The starting design was a nanobody (VHH) that sat against a thioester dehydrase from Pseudoalteromonas, mainly through its CDR2 loop.

Target sequence: MKKLIKTQPDLLTYEKIDHSYTLSLLVPHDLDYFKGHFTDGPILAGVVQLDWAVAAICKYYNVQQPVKNVEVLKFQVVITPGIKIELLLQQKAENKYTFSYHSAKGQHASGRIIFDSLINE

Starting nanobody sequence: QVQLVESGGALVQPGGSLRLSCAASGFTSRIYLMRWYRQAPGKEREWVAAIFVLRNVPTYEDSVKGRFTISRDDARNTVYLQMNSLKPEDTAVYYCAASSDRFGLNIYKTSSVDHWGQGTQVTVSS

Modelled complex:
């Protein structure tokens, strides 16, 4: 199986307002997820959208704990190569975050990420 | 040829625990989502839990949340379902499932499954 090398979106800019981050991303045409026989009309897989969201939450909120659960996961509008997309991250509780992807076409995906608690006593 | 082989099903008393395993082999395309389903007698096959393999992120059906844990061993290409606090309602044939390309619209429905295992029987009875 071919090794994946180009796997990340291009971060164009980000903005923090209160406890939320909005990341403006470009979805490159040359992502390895679009190559081969994954689809005859390349679509960014939902698992990749989730991977990018979790990684961003960990980075911007400095979360070290593993993910315990994902809830209310919805994939509504496909993400295709070359689009600009905004990823909104919000903290809802100590170990609970939401993400959503948006563009001019509306909301593409959303979900709630629950991490293990540091103090679960 | 893609193969999914479940094991670990047994007869246990209520409150007991079991660990199911699903050994995966023969994949020629990238698999991003591994799932467990179950089918009780006379019922439709229903989703139980899933793991997104890129980051091993779990998600669970409400009735098993807190009792079941899905996990994955990348080195062995094996997915596990640790089932604790078992109830008679958990009695079913448990199936492992894999999906390569049908993400995003409804990851819980059986219509999105590319490959099924043969199943392993779990019976919870006093």

Residues are numbered sequentially along each chain, not by an antibody scheme. In CDR2, Phe52, Leu54 and Val57 covered a hydrophobic target patch that included Val47, Val48, Leu50 and Leu73, while binder Pro58 and Thr59 hydrogen-bonded to a target strand at Val70. Salt bridges joined binder Arg55 to target Asp51 and framework Lys65 to target Glu71. From the other loops, Arg30 lay against target Met1 and Leu4, and Tyr32 and Phe103 against target Val47.

Nothing was measured in a laboratory: all structures and outcomes were computed predictions.

## Round 1: position 104

The substitution p.Gly104Trp put a large indole ring in CDR3, where glycine had only grazed target Phe75. Predicted binding was much weaker than for the starting design. The variant could not be placed reliably, and tryptophan may have been too large for the space.

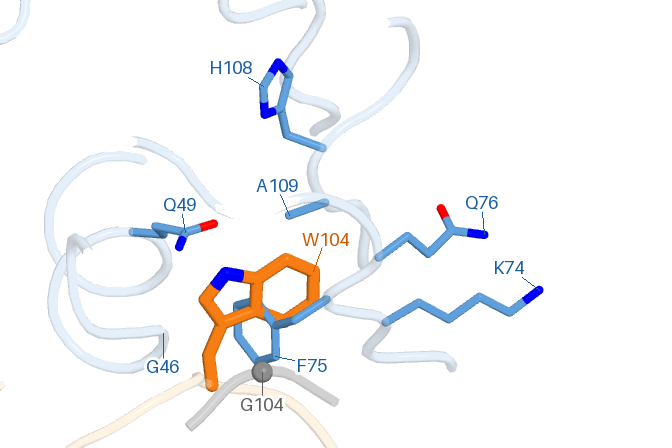
Binder p.Gly104Trp is overlaid on the parent pose, with the old residue in gray, the new one in orange and target residues, including Lys74, Phe75 and Gln76, in blue. Throughout, dashed lines are the polar contacts of just the one model drawn; a bond that most other predictions lack is treated as absent in the text.

## Round 2: position 54

In CDR2, p.Leu54Ile replaced a leucine that rested on Val47, Val48 and Asp51 of a target helix. Computed binding went down, and no dependable pose emerged. Isoleucine is similarly hydrophobic but branches closer to the backbone, which suggested that shape mattered here.

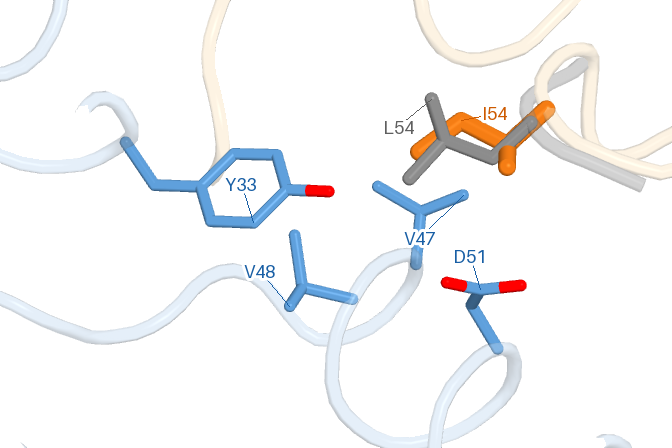
Binder p.Leu54Ile is shown with target Tyr33, Val47, Val48 and Asp51.

## Round 3: position 58

The substitution p.Pro58Phe removed a CDR2 proline that lay against target Val67 and Lys68 and shared a backbone hydrogen bond with target Val70. The variant was a far poorer predicted binder, with an uncertain position on the target. Proline restricts the backbone and may have held it in line with the target strand.

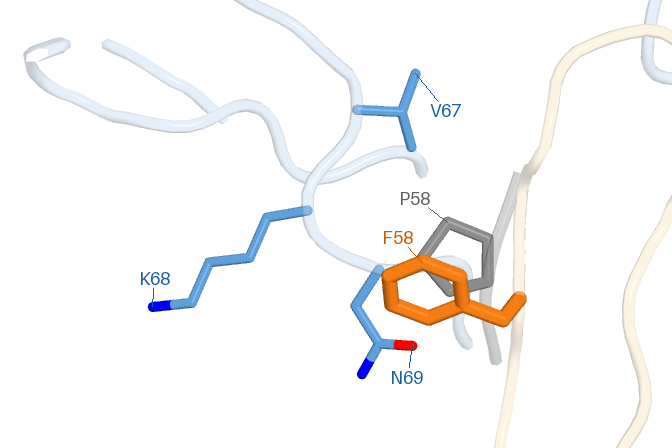
Binder p.Pro58Phe is shown beside target Val67, Lys68 and Asn69.

## Round 4: position 29

In CDR1, p.Ser29Ile exchanged a small polar residue, in marginal contact with target Met1, for a branched hydrophobic one. Predicted affinity was much lower. No reliable complex was obtained, and so faint an original contact did not explain the loss.

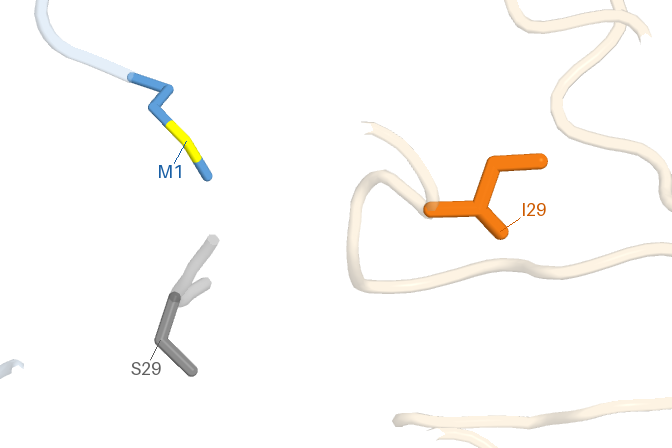
Binder p.Ser29Ile is overlaid on the parent pose near target Met1.

## Round 5: position 27

The substitution p.Phe27Tyr added a hydroxyl to a CDR1 ring that had no consistent contact with the target. The predicted effect was strongly negative. The pose was unresolved and the contacts offered no explanation, although the hydroxyl might have disturbed packing within the nanobody.

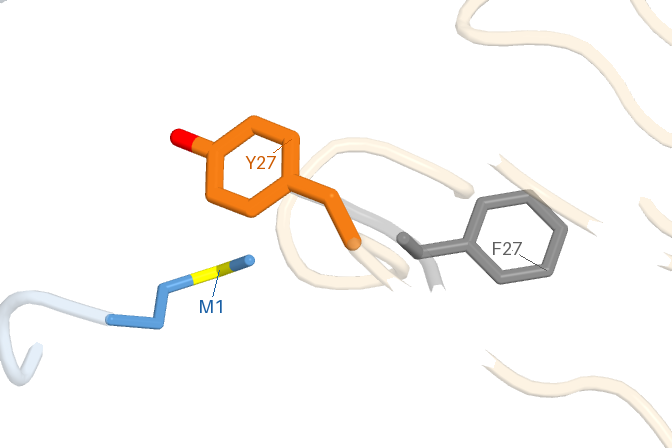
Binder p.Phe27Tyr is superimposed on the parent pose, with target Met1 drawn.

## Round 6: position 54

With p.Leu54Asp, a carboxylate replaced the CDR2 leucine on target Val47, Val48 and Asp51. Computed binding fell sharply, leaving no trustworthy pose. Aspartate probably covered the valines poorly and may also have been repelled by target Asp51.

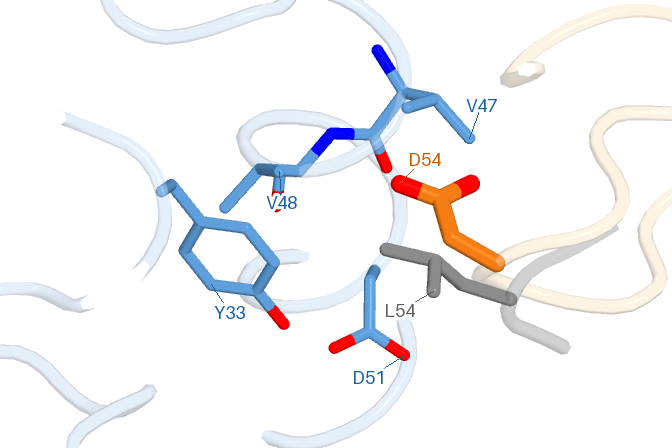
Binder p.Leu54Asp is overlaid on the parent pose with target Tyr33, Val47, Val48 and Asp51.

## Round 7: position 58

The substitution p.Pro58Ala left a methyl group in place of the CDR2 ring beside target Val67, Lys68 and Val70. Predicted binding was far weaker, and the new contacts could not be assigned. Since a small and a large replacement both fared badly, proline's own shape or rigidity seemed important.

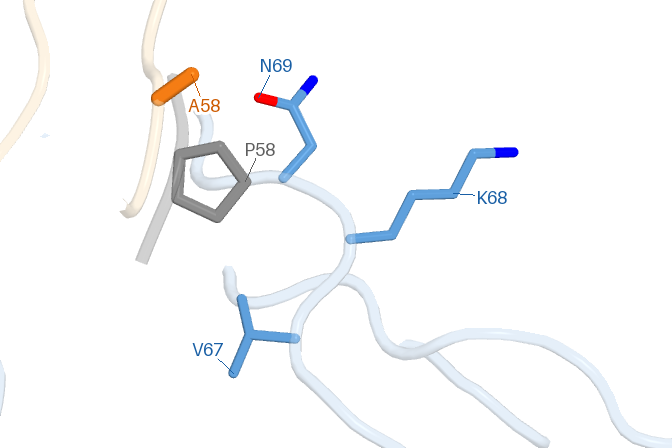
Binder p.Pro58Ala is shown with target Val67, Lys68 and Asn69.

## Round 8: position 54

In p.Leu54Val, the CDR2 side chain touching target Val47, Val48 and Asp51 was shortened but stayed hydrophobic. Predicted affinity was lower, and the placement was uncertain. As with isoleucine, the loss was smaller than with aspartate, consistent with a site that preferred both a nonpolar group and leucine's reach.

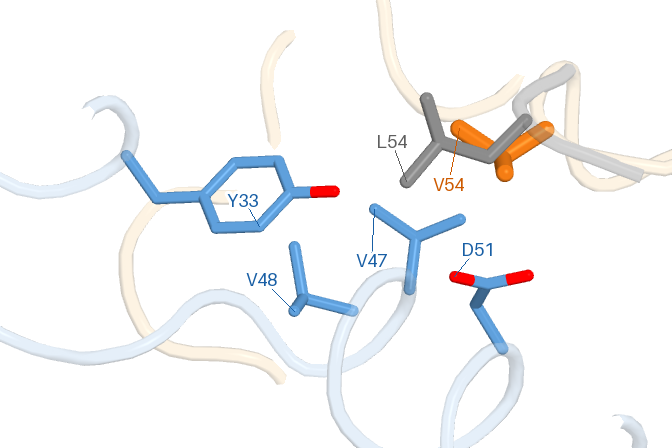
Binder p.Leu54Val is shown among target Tyr33, Val47, Val48 and Asp51.

## Round 9: position 54

The substitution p.Leu54Arg brought a long, positive side chain to where leucine met target Val47, Val48 and Asp51. This gave a much poorer predicted binder with no settled pose. Any attraction to target Asp51 apparently could not offset placing a charge against the valines.

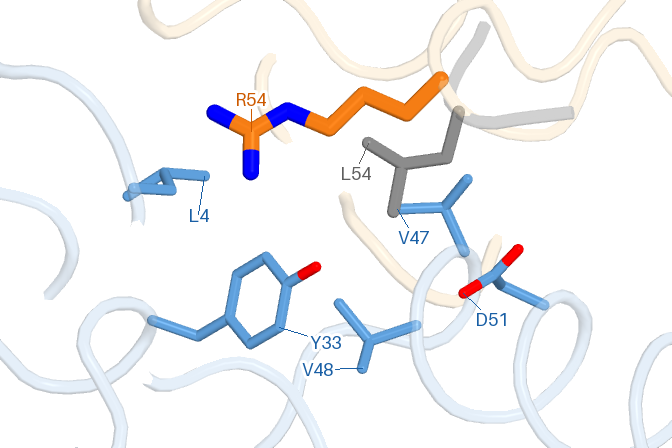
Binder p.Leu54Arg is overlaid on the parent pose with target Leu4, Tyr33, Val47, Val48 and Asp51.

## Round 10: position 53

In CDR2, p.Val53Thr swapped a methyl for a hydroxyl on a residue with no persistent target contact. Computed binding went up, and the variant replaced the starting design as the parent sequence. Binder Thr53 only brushed target Val47, too little to explain the gain. A polar group may have better suited the loop's conformation or exposure to water.

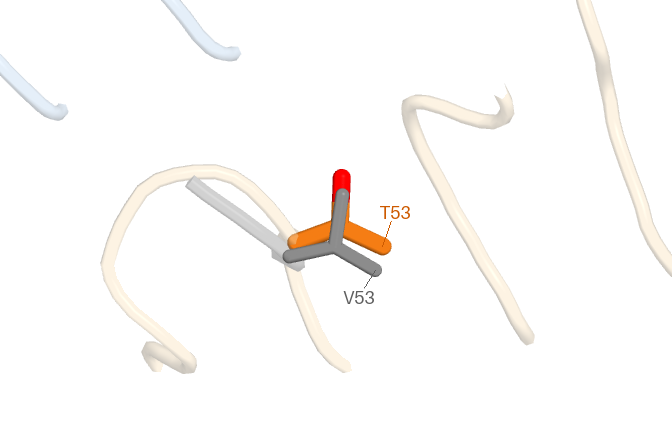
Binder p.Val53Thr is shown with no target residue close enough to be drawn.

## Round 11: positions 29, 55 and 59

This round combined p.Ser29Arg/p.Arg55Leu/p.Thr59Val. In CDR1, Ser29 had grazed target Met1. In CDR2, Arg55 had paired with target Asp51 and leaned on target Val54 and Ala55, while Thr59 had touched target Val70 and hydrogen-bonded to its backbone.

Predicted binding was much weaker than for the new parent sequence, and no reliable pose was found. Leucine and valine side chains cannot make those polar bonds, a plausible cause, but no substitution was isolated.

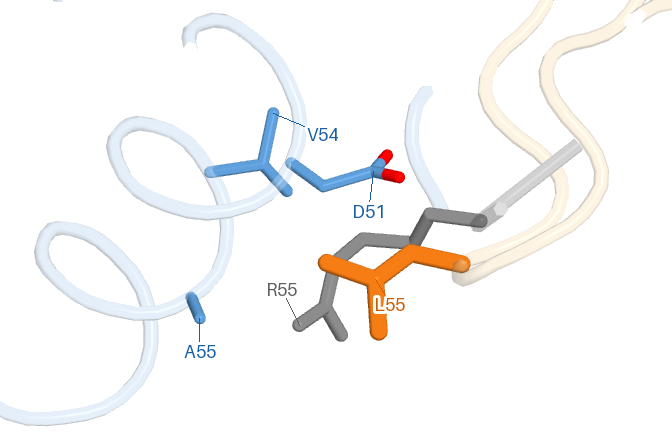
Binder p.Arg55Leu is shown with target Asp51, Val54 and Ala55.

## Round 12: positions 54, 102 and 105

The set p.Leu54Arg/p.Arg102Phe/p.Leu105Ile altered two loops. In the parent sequence, Leu54 contacted target Tyr33, Val47, Val48 and Asp51. In CDR3, Arg102 rested on target Phe38 and Ala45, and Leu105 skimmed target Phe75.

Predicted affinity was far lower, and the interface could not be defined. Arginine at binder position 54 had been damaging alone and may have sufficed, so the effects of the CDR3 substitutions remained unknown.

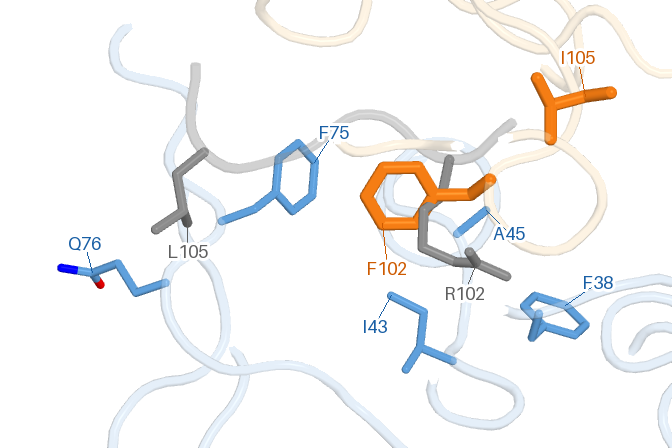
Binder p.Arg102Phe/p.Leu105Ile is overlaid on the parent pose with target Phe38, Ile43, Ala45, Phe75 and Gln76.

## Round 13: position 102

The substitution p.Arg102Trp replaced the CDR3 arginine on target Phe38 and Ala45 with a rigid aromatic group. The predicted effect was negative. Tryptophan lay against target Gly46, Val47 and Phe75 instead, and framework Tyr60 lost its packing against target Asn69. Accommodating the ring may have shifted the nanobody at the expense of the strand contact.

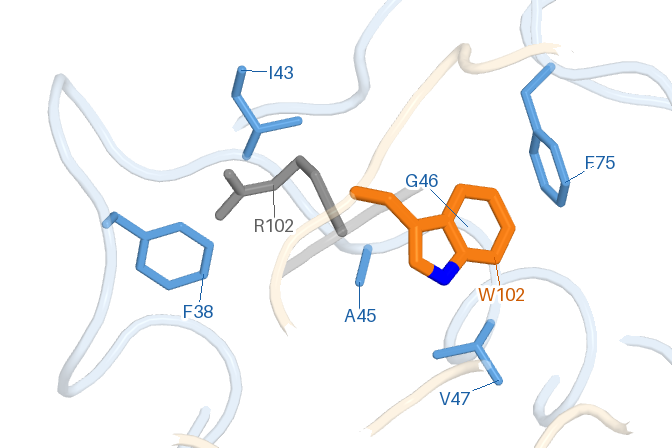
Binder p.Arg102Trp is shown with target Phe38, Ile43, Ala45, Gly46, Val47 and Phe75.

## Round 14: positions 54, 55 and 59

All of p.Leu54Tyr/p.Arg55Leu/p.Thr59Ser lay in CDR2. The leucine had contacted target Tyr33, Val47, Val48 and Asp51, the arginine target Asp51, Val54 and Ala55, and the threonine target Val70. Computed binding went down.

Binder Tyr54 found no stable contact, and Leu55 lay on target Val47, Leu50 and Asp51 without a salt bridge. Binder Ser59 retained both the packing and the hydrogen bond at target Val70. Elsewhere, binder Tyr108 gained a hydrogen bond to the backbone of target Leu73, but binder Arg30 lost its contacts with target Met1, Lys2 and Leu4. The losses probably outweighed the gains, though no single substitution could be blamed.

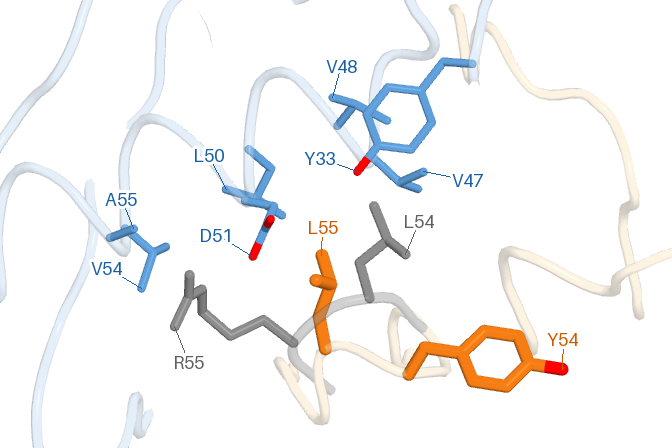
Binder p.Leu54Tyr/p.Arg55Leu is shown with target residues including Val47, Leu50, Asp51 and Val54.

## Round 15: position 103

In CDR3, p.Phe103Gln put a polar amide in place of a ring that, in the parent sequence, only lightly touched target Gly46 and Phe75. Predicted binding was stronger, and the substitution was carried forward. Binder Gln103 made just a glancing contact with target Ala45, so new packing did not explain the gain. Glutamine may have suited a partly exposed site better than a poorly buried ring.

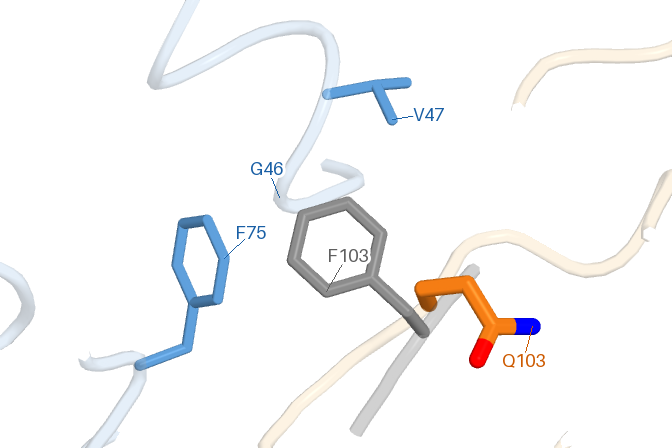
Binder p.Phe103Gln is shown near target Gly46, Val47 and Phe75.

## Round 16: positions 32, 57 and 104

The set p.Tyr32Ser/p.Val57Ile/p.Gly104Leu changed one residue in each CDR. Binder Tyr32 had rested on target Val47, and binder Val57 on target Leu50, Val67 and Val70. Binder Gly104 had no lasting contact. The variant was a better predicted binder and became the parent sequence.

Binder Ser32 still touched target Val47, Ile57 lay against target Leu50 and Val54, and Leu104 just reached target Phe75. The larger isoleucine may have fitted the helix better, but the gain belonged to the set as a whole. Unlike tryptophan in the starting design, leucine was accommodated at position 104 in this setting.

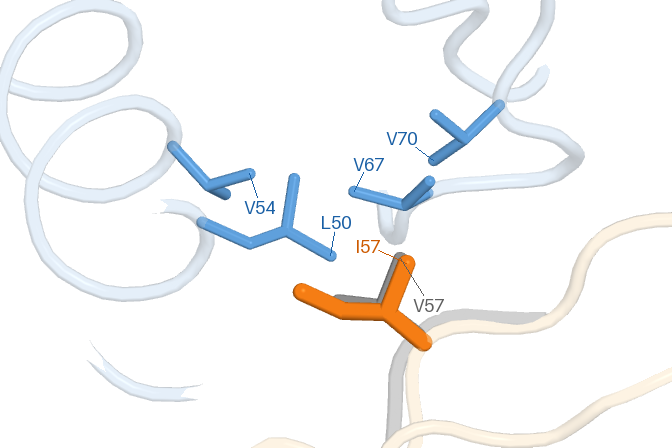
Binder p.Val57Ile is shown with target Leu50, Val54, Val67 and Val70.

## Round 17: position 32

The substitution p.Ser32Arg placed a long, charged side chain where the CDR1 serine met target Val47. Predicted affinity was lower than for the parent sequence. Arginine kept that contact, but binder Leu54 no longer reached target Tyr33. Added length and charge beside the hydrophobic patch may have displaced CDR2.

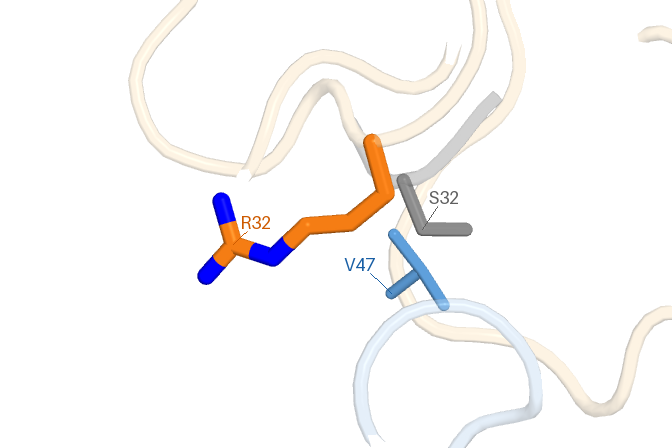
Binder p.Ser32Arg is shown beside target Val47.

## The resulting design and the target's preferences

The best design came from round 16 and carried p.Tyr32Ser/p.Val53Thr/p.Val57Ile/p.Phe103Gln/p.Gly104Leu. Its predicted binding was much stronger than that of the starting design, and its interface was modelled with confidence.

Final nanobody sequence: QVQLVESGGALVQPGGSLRLSCAASGFTSRISLMRWYRQAPGKEREWVAAIFTLRNIPTYEDSVKGRFTISRDDARNTVYLQMNSLKPEDTAVYYCAASSDRQLLNIYKTSSVDHWGQGTQVTVSS

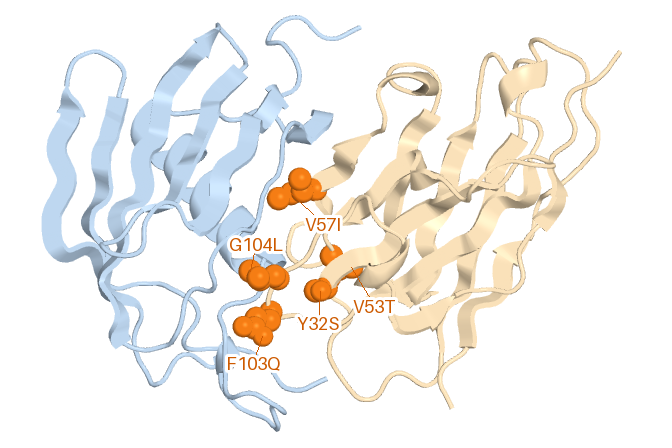
The whole final complex is shown with the target in pale blue, the binder in pale orange and the side chains that differ from the start as orange spheres.

The predictions favored a hydrophobic CDR2 over the target surface around Val47 and Leu50, supplied by binder Phe52, Leu54 and Ile57. Leucine outperformed every replacement tried at position 54, as did proline at 58. Along the target strand, binder Pro58 and a hydroxyl side chain at 59 bonded to the backbone of Val70, while framework Tyr60 engaged target Asn69. Positive side chains at binder positions 55 and 65 paired with target Asp51 and Glu71, although neither was tested alone.

Around this core, the predictions favored polar residues at binder positions 53 and 103, with Gln103 finally resting on target Ile43 and Val78. Binder Ser32, Ile57 and Leu104 were supported only as a group. The changes to avoid in the binder were charge or branching near the backbone at 54, loss of Pro58, arginine at 32, and tryptophan at 102 or 104. Tyrosine at 27 and isoleucine at 29 were also strongly disfavored, even though those positions had made little or no contact with the target.